A binder for this site had to suit two kinds of chemistry at once. The target, an OmpH family outer membrane protein from Flavobacteriaceae, presented a greasy helix near its N-terminus, rich in phenylalanine and leucine, along with more polar helices where acids and lysines lay among scattered hydrophobic side chains. Structures and outcomes alike were computed, not measured in the laboratory.

The target sequence was: MKKIITFCFFTLALLFGSQNVSAQSVMEINNTANVKANALKKSIKFNDKTLEDVYQAYKLYETKIASLNKNIVNDPQMLATEKQNTKDRLDAKLKELFTEEQYDVYKSLNTN

The starting design, a 65-residue minibinder, was: SMEEEIEILLIALSNLSDSQFDIFIKILKKKFSDEDVENIIKLKSAAENFDAEEYEKVVKILAEN

In silico complex, binder last:
């Protein structure tokens, strides 16, 4: 294991205690992202390279959503606002990845 | 895998408050080069900014070194 990554985990445990992060949580995020990316491919018809890029975008999206749900517990309006901001960033990234026609289809699907 | 460990690290870092992250980075700077610490900062910022290309580059650097 690389020394800086090991040191990061050690330091986080010492300073802030258990972060309650597990391989199970990562698997759930990655599975959800994979399901969403493949569902989108069924509707929009893009190639495997684009699928990989879409999957990576959904991974970052799902990671941020999980963090927001954990960190904004008692302010449902702020949570909704931050989730919308995150969705807007996902949409902007997908707009970069898609042709104009593909993005129009994406927007018509009304997905998250 | 190393990529999975980096993903776990990202989630842990994402759960820190801004002040907790600042403390964490200060400690890293005492032990590691500016370049190494910058890659940890970039990991978190690329995820926050939805920069999948930068995120993948940083993950590759961290996994290879």
């Amino acid at each position: 294991m690389k020394k800086i990554i090991t040191f990061c985990f050690f330091t986080l445990a010492l300073l802030f205690g258990s972060q309650n992060v597990s391989a199970q949580s990562v698997m759930e995020i990655n599975n959800t992202a994979n399901v969403k990316a493949n569902a989108l491919k069924k509707s929009i018809k893009f190639n495997d390279k684009t699928l990989e890029d879409v999957y990576q975008a959904y991974k970052l999206y799902e990671t941020k959503i999980a963090s927001l749900n954990k960190n904004i517990v008692n302010d449902p309006q702020m949570l909704a606002t931050e989730k919308q901001n995150t969705k807007d960033r996902l949409d902007a990234k997908l707009k970069e990845l898609f042709t104009e026609e593909q993005y129009d289809v994406y927007k018509s699907l009304n997905t998250n | 895998s190393m990529e999975e460990e980096i993903e776990i690290l990202l989630i842990a870092l994402s759960n820190l408050s801004d002040s907790q992250f600042d403390i964490f980075i200060k400690i890293l700077k005492k032990k590691f080069s500016d370049e190494d610490v910058e890659n940890i900062i970039k990991l978190k910022s690329a995820a926050e900014n939805f920069d999948a290309e930068e995120y993948e580059k940083v993950v590759k650097i961290l996994a290879e070194n």

The binder's first helix touched both parts of the site. Its second lay against the greasy helix, while Phe50, in the loop between the third and fourth, sat among target residues including Leu60, Tyr61 and Leu90. Each mutant was made from the running best and compared with it, and its changes were carried forward only if it ranked higher.

The first mutant combined Asn15Asp with Ile27Thr and ranked about level with the start. In helix 1, Asp15 kept the contact with target Lys70 and added a salt bridge to it. In helix 2, the smaller Thr27 held target Thr11 but gave up Phe7 and Leu15, the latter now met by binder Ile23. A gain may have offset a loss, or neither may have mattered much.

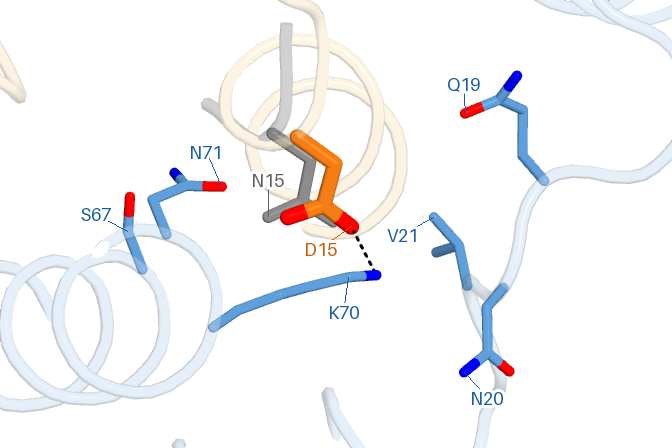
Asn15Asp near target Ser67, Lys70 and Asn71, with the old side chain in gray, the new one in orange and target residues in blue. Only one of the repeated predictions is pictured each time, with dashes for its possible hydrogen bonds; the text counts only contacts that most of the models share.

Glu7Asp with Ile11Leu, both in helix 1, ranked higher and became the running best. The shorter acid retained the hydrogen bond to target Asn30 and the salt bridge to Lys59, and rested against that lysine instead of Val26. Leu11 picked up target Val26 while keeping Val21 and Ile29. Both changes preserved chemical character, which suggested a better fit of shape, though neither could be credited alone.

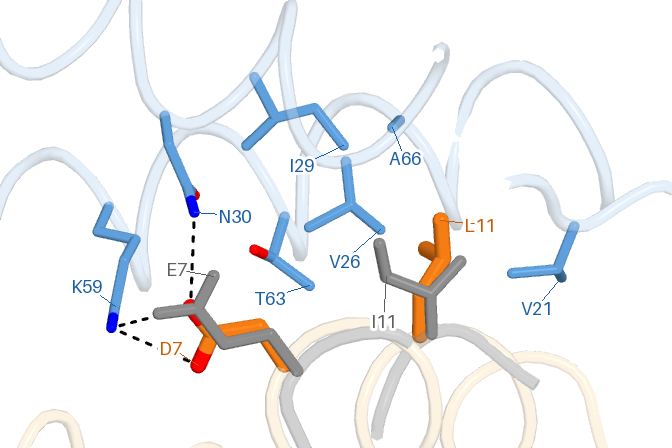
Glu7Asp and Ile11Leu among target Val21, Val26, Ile29, Asn30 and Lys59.

Glu5Val left the ranking essentially unchanged. The helix 1 glutamate had only grazed target Phe9, whereas valine settled against the ring, but this extra nonpolar contact brought no evident benefit.

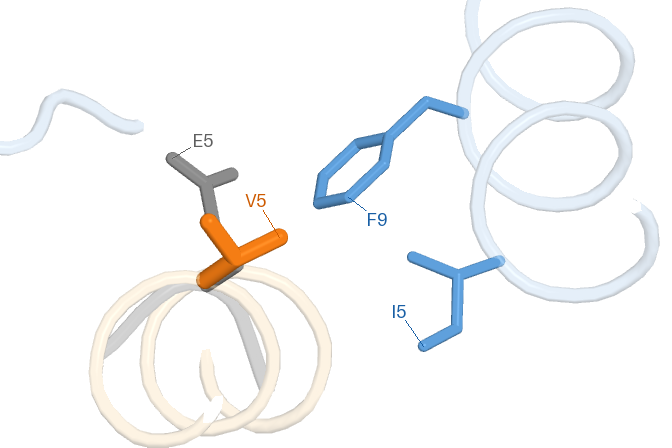
Glu5Val beside target Ile5 and Phe9.

The Ala52Val mutant ranked higher, and the change was kept. Alanine at this helix 4 position had reached only target Gln56, while valine also touched Ala57 and Lys93. Its additional methyl groups probably filled space between two target helices that alanine had left open.

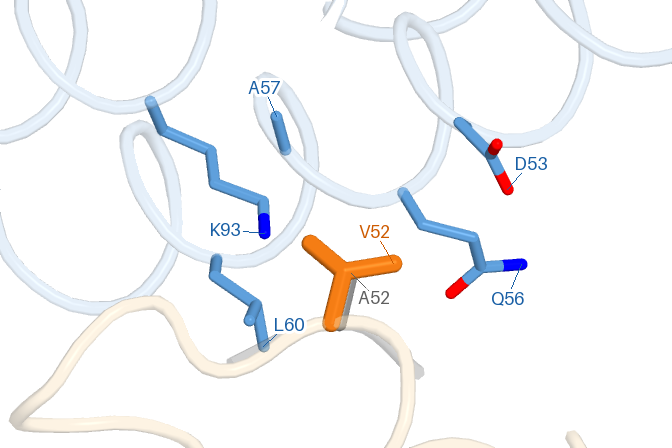
Ala52Val with target Asp53, Gln56, Ala57 and Lys93.

With Gln20His, in helix 2, the design ranked about the same. Glutamine and histidine both lay against target Phe16, and the imidazole ring apparently offered little that the amide had not.

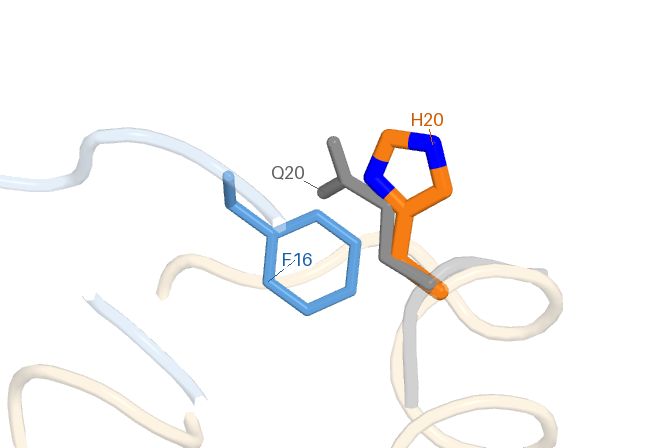
Gln20His next to target Phe16.

Leu10Glu ranked far lower. The helix 1 leucine had been seated against target Thr63, which glutamate scarcely reached. Binder Ser14 also lost its backbone hydrogen bond to target Ser67, and binder Phe50 lost touch with target Thr86. New contacts from helix 4, including a salt bridge from binder Glu53 to target Lys93, did not compensate. The likely cost was poorer packing together with a carboxylate partly shielded from water.

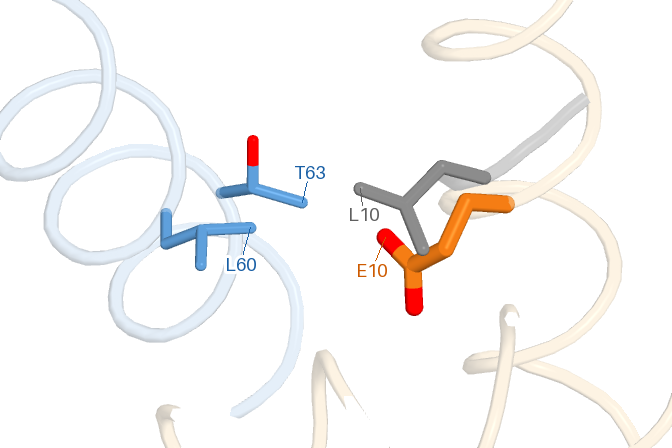
Leu10Glu with target Leu60 and Thr63.

A mutant carrying Leu16Trp and Ala47Lys also ranked much lower. Trp16, in the loop after helix 1, met the same target residues as leucine, Leu12 and Phe16. In helix 3, where alanine had just brushed target Leu60, Lys47 pressed against both Leu60 and Thr63. Binder Leu10 lost its contact with that threonine, and helix 1 let go of target Ile5 despite gaining contacts elsewhere. The larger side chains may have disturbed the seating of helix 1, but their effects could not be separated.

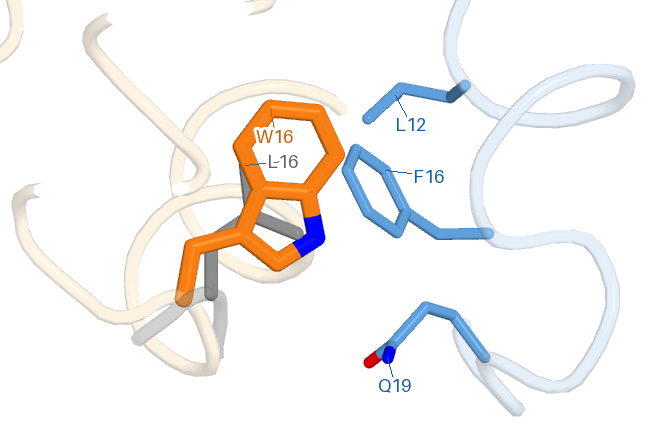
Leu16Trp near target Leu12, Phe16 and Gln19.

Asn65Gln made no appreciable difference to the rank. The binder's terminal residue went from a marginal contact with target Lys2 to a backbone hydrogen bond with it. Such a bond was probably worth little at a chain end, where residues tend to be mobile.

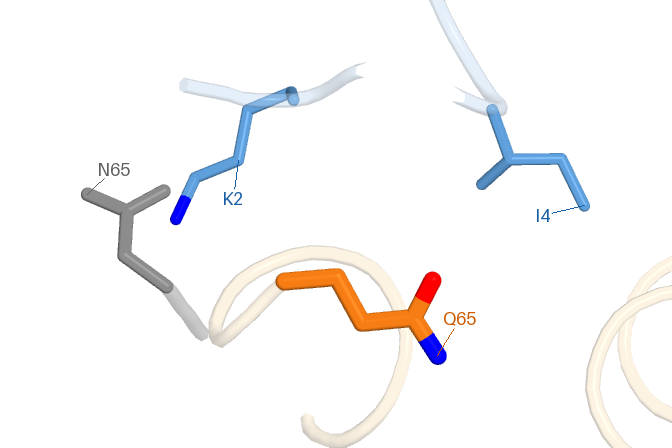
Asn65Gln beside target Lys2 and Ile4.

Leu9Gly ranked lower than the running best. Leucine had reached from helix 1 to target Cys8 and Phe9, and glycine made no lasting contact. Binder Ile27 also came away from target Phe7, Thr11 and Leu15. Removing the side chain seemed to loosen packing along the greasy helix, and glycine's low helix propensity may have added to the cost.

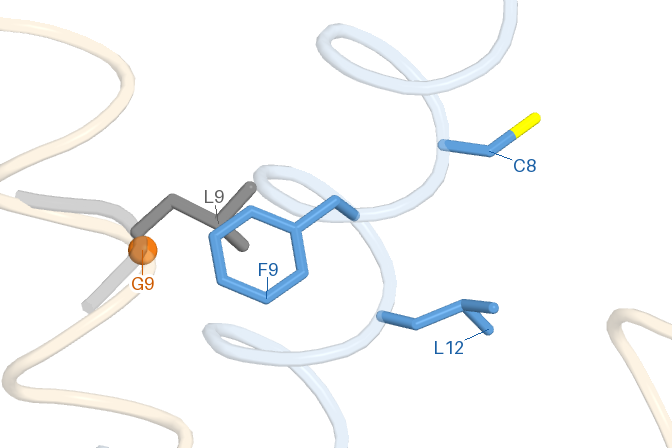
Leu9Gly with target Cys8, Phe9 and Leu12.

Together, Asn15Tyr and Val52Asn ranked on a par with the running best. Tyr15 extended over target Val21 and Ser67 as well as Lys70, while binder Ser14 lost its backbone hydrogen bond to that serine. Asn52 gave up target Ala57 but kept Gln56 and Lys93 and hydrogen-bonded to the backbone of Asp53. A neutral side chain of about valine's size might therefore serve at position 52, unless the tyrosine masked a loss.

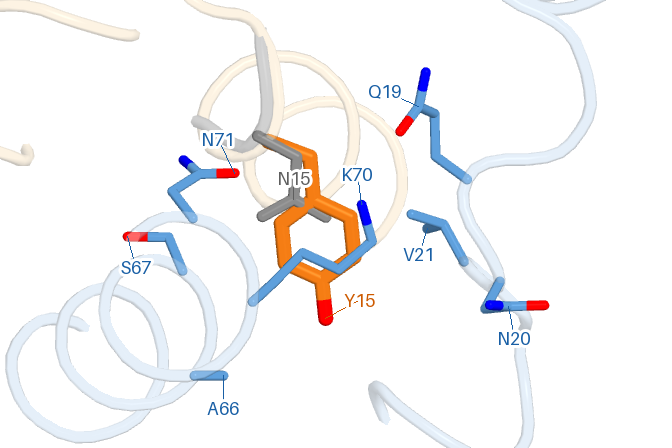
Asn15Tyr among target Val21, Ser67, Lys70 and Asn71.

The rank held roughly steady with Asp36Ile. This helix 3 position exchanged contact with target Met1 for contact with Ile4. The hydrophobic pairing was chemically reasonable, but binder Ala12 and Ile27 lost contacts with target Val21 and Phe7, respectively, perhaps cancelling any gain.

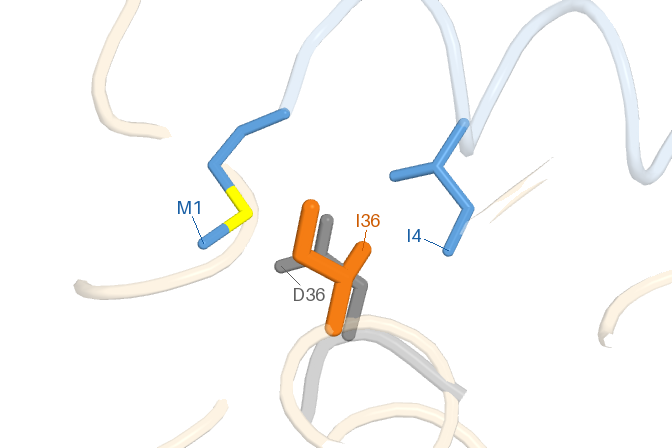
Asp36Ile near target Met1 and Ile4.

Ser14Met ranked higher and was carried forward. Serine, near the end of helix 1, had contributed a backbone hydrogen bond to target Ser67. Methionine lay across target Thr63, Lys64 and Ser67, with its backbone bonded to Asn71, and binder Glu48 gained a salt bridge to target Lys64. A long, flexible nonpolar side chain probably suited this polar patch because threonine and lysine also offer hydrocarbon surface.

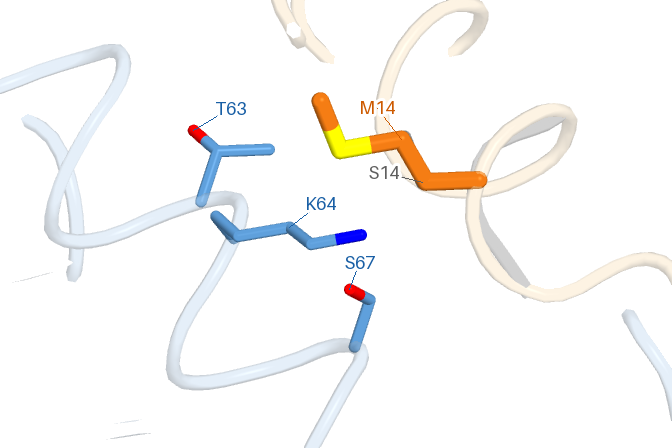
Ser14Met with target Thr63, Lys64 and Ser67.

Pairing Glu4Met with Glu56Lys gave a mutant that ranked higher, and both changes joined the running best. In helix 1, Glu4 had made no consistent contact, whereas Met4 reached target Val26 and Met27. In helix 4, Glu56 had sat close to the like charges of target Glu52 and Asp53, and lysine formed a salt bridge with Asp53 while still touching Gln56. Added hydrophobic packing, the switch from repulsion to attraction, or both could have explained the result.

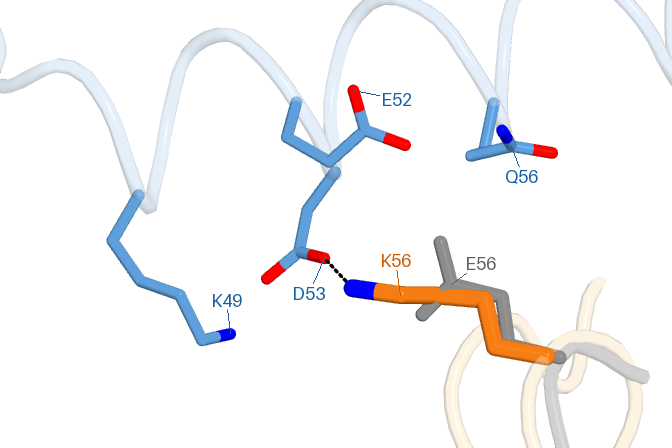
Glu56Lys near target Glu52, Asp53 and Gln56.

Phe32Tyr ranked about the same. From the loop after helix 2, either ring covered target Ile4 and Phe7. Tyrosine also hydrogen-bonded to the backbone of target Lys3, which may merely have replaced a bond to water.

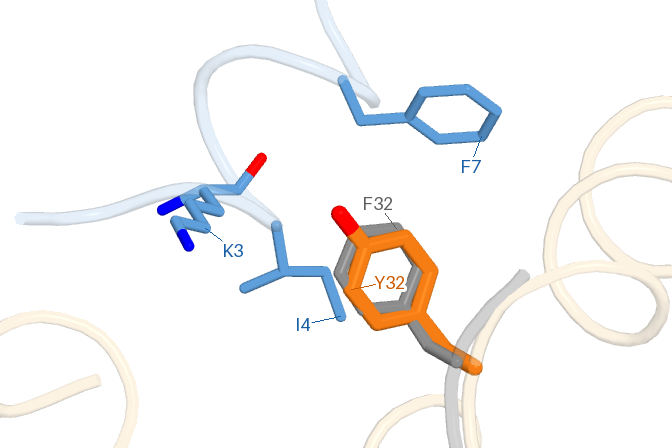
Phe32Tyr beside target Lys3, Ile4 and Phe7.

The double mutant Leu11Ile and Met14Leu ranked far lower. In the running best, Leu11 touched target Val21, Thr63 and Ser67, and isoleucine failed to reach the serine. Leu14 retained a backbone hydrogen bond to target Ser67 but lost methionine's packing on Thr63 and Lys64. Binder Glu48 lost its salt bridge to that lysine, and new helix 1 contacts elsewhere did not make up the difference. Since all the exchanged residues were hydrophobic and similar in size, shape probably mattered at one or both positions.

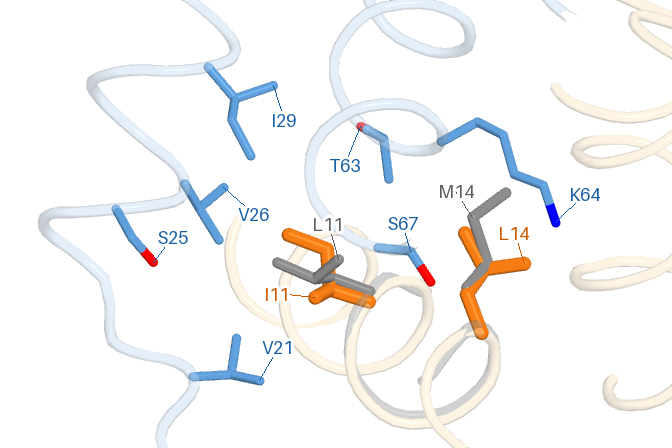
Leu11Ile and Met14Leu among target Val21, Thr63, Lys64 and Ser67.

Made on its own, Ile27Thr ranked level with the running best. Threonine again kept target Thr11 and released Phe7 and Leu15. Those helix 2 contacts thus appeared dispensable, which suggested that Leu9Gly had suffered mainly from the loss of the leucine itself.

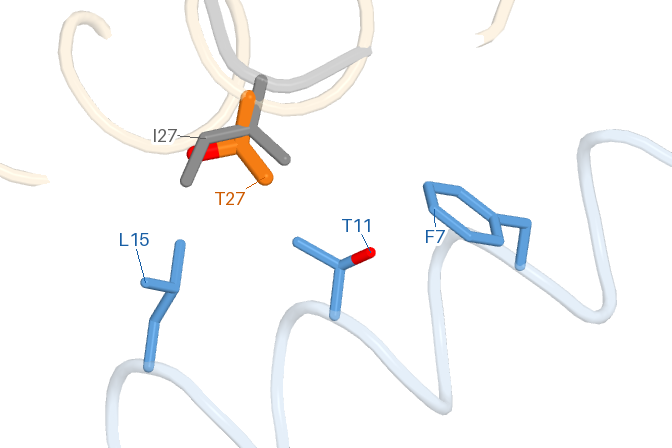
Ile27Thr with target Phe7, Thr11 and Leu15.

Glu64Asp, at the end of helix 4, hardly moved the ranking. The backbone hydrogen bond from this position to target Lys2 disappeared, while neighbouring binder Asn65 formed one with the backbone of target Met1.

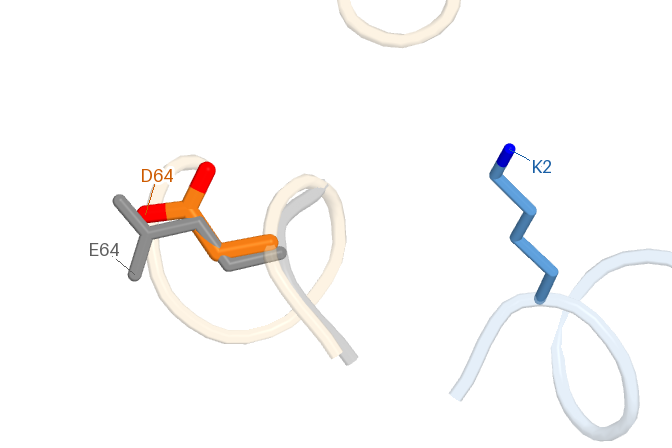
Glu64Asp near target Lys2.

Glu64Arg likewise ranked about the same. Arginine also lost the bond to target Lys2 and found no stable partner. With either charge tolerated, position 64 seemed to contribute little.

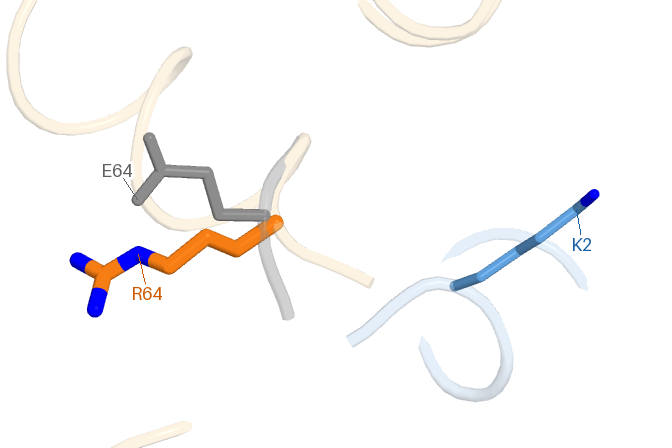
Glu64Arg near target Lys2.

Val52Lys combined with Ala63Ser ranked lower. Lys52 formed a salt bridge with target Asp53 but abandoned valine's contacts with Gln56, Ala57 and Lys93, and binder Lys56 lost its own bridge to the same aspartate. Farther along helix 4, Ser63 lost only a faint contact with target Lys2. The contacts pointed to position 52, where packing was sacrificed while one salt bridge replaced another, although neither change was tested alone.

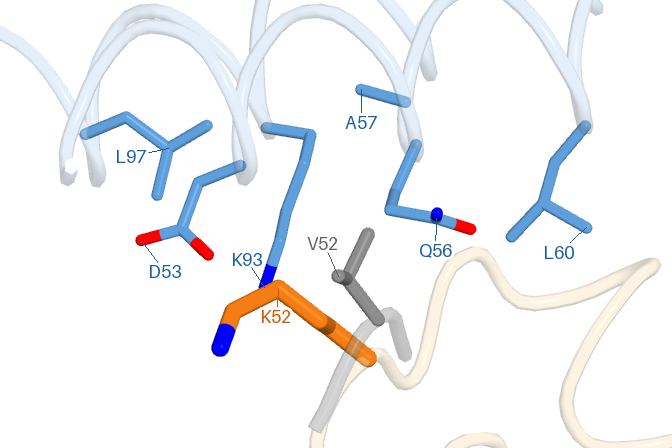
Val52Lys with target Asp53, Gln56, Ala57 and Lys93.

The best design overall carried Glu4Met, Glu7Asp, Ile11Leu, Ser14Met, Ala52Val and Glu56Lys. It ranked far higher than the start, and its interface was predicted with confidence.

Its sequence was: SMEMEIDILLLALMNLSDSQFDIFIKILKKKFSDEDVENIIKLKSAAENFDVEEYKKVVKILAEN

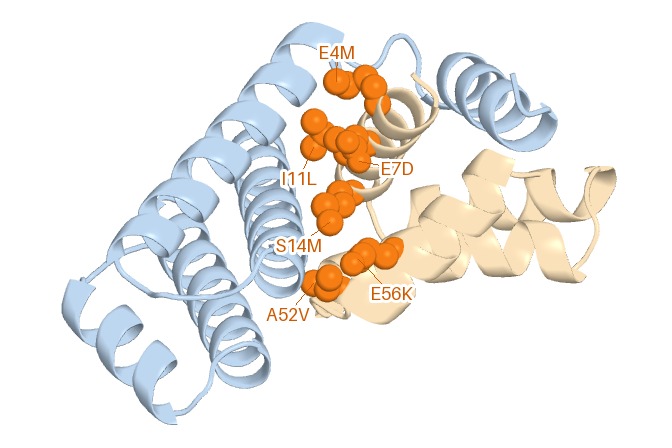
The whole final complex, with the target in pale blue, the binder in pale orange and the side chains that differ from the start as orange spheres.

Against this target, the predictions favored a binder whose first helix supplied well-fitted nonpolar side chains: leucine at 9 against target Cys8 and Phe9, leucine at 10 against target Thr63, and methionine at 14 across target Thr63 and Lys64. Leucine at 11 was favored together with aspartate at 7, which engaged target Asn30 and Lys59. Position 52 suited a compact, neutral side chain large enough to reach target Lys93. Lysine at 56, facing target Asp53, was favored jointly with methionine at 4, facing target Val26 and Met27. Binder Phe24 and Phe50 made broad modelled contacts but were never varied.

The predictions disfavored an acid at 10 and glycine at 9, as well as isoleucine at 11 with leucine at 14, tryptophan at 16 with lysine at 47, and lysine at 52 with serine at 63. Extra hydrogen bonds near the target's N-terminus earned little. The designs with the best predicted binding added well-shaped contacts and complementary charge while preserving the packing at the centre of helix 1.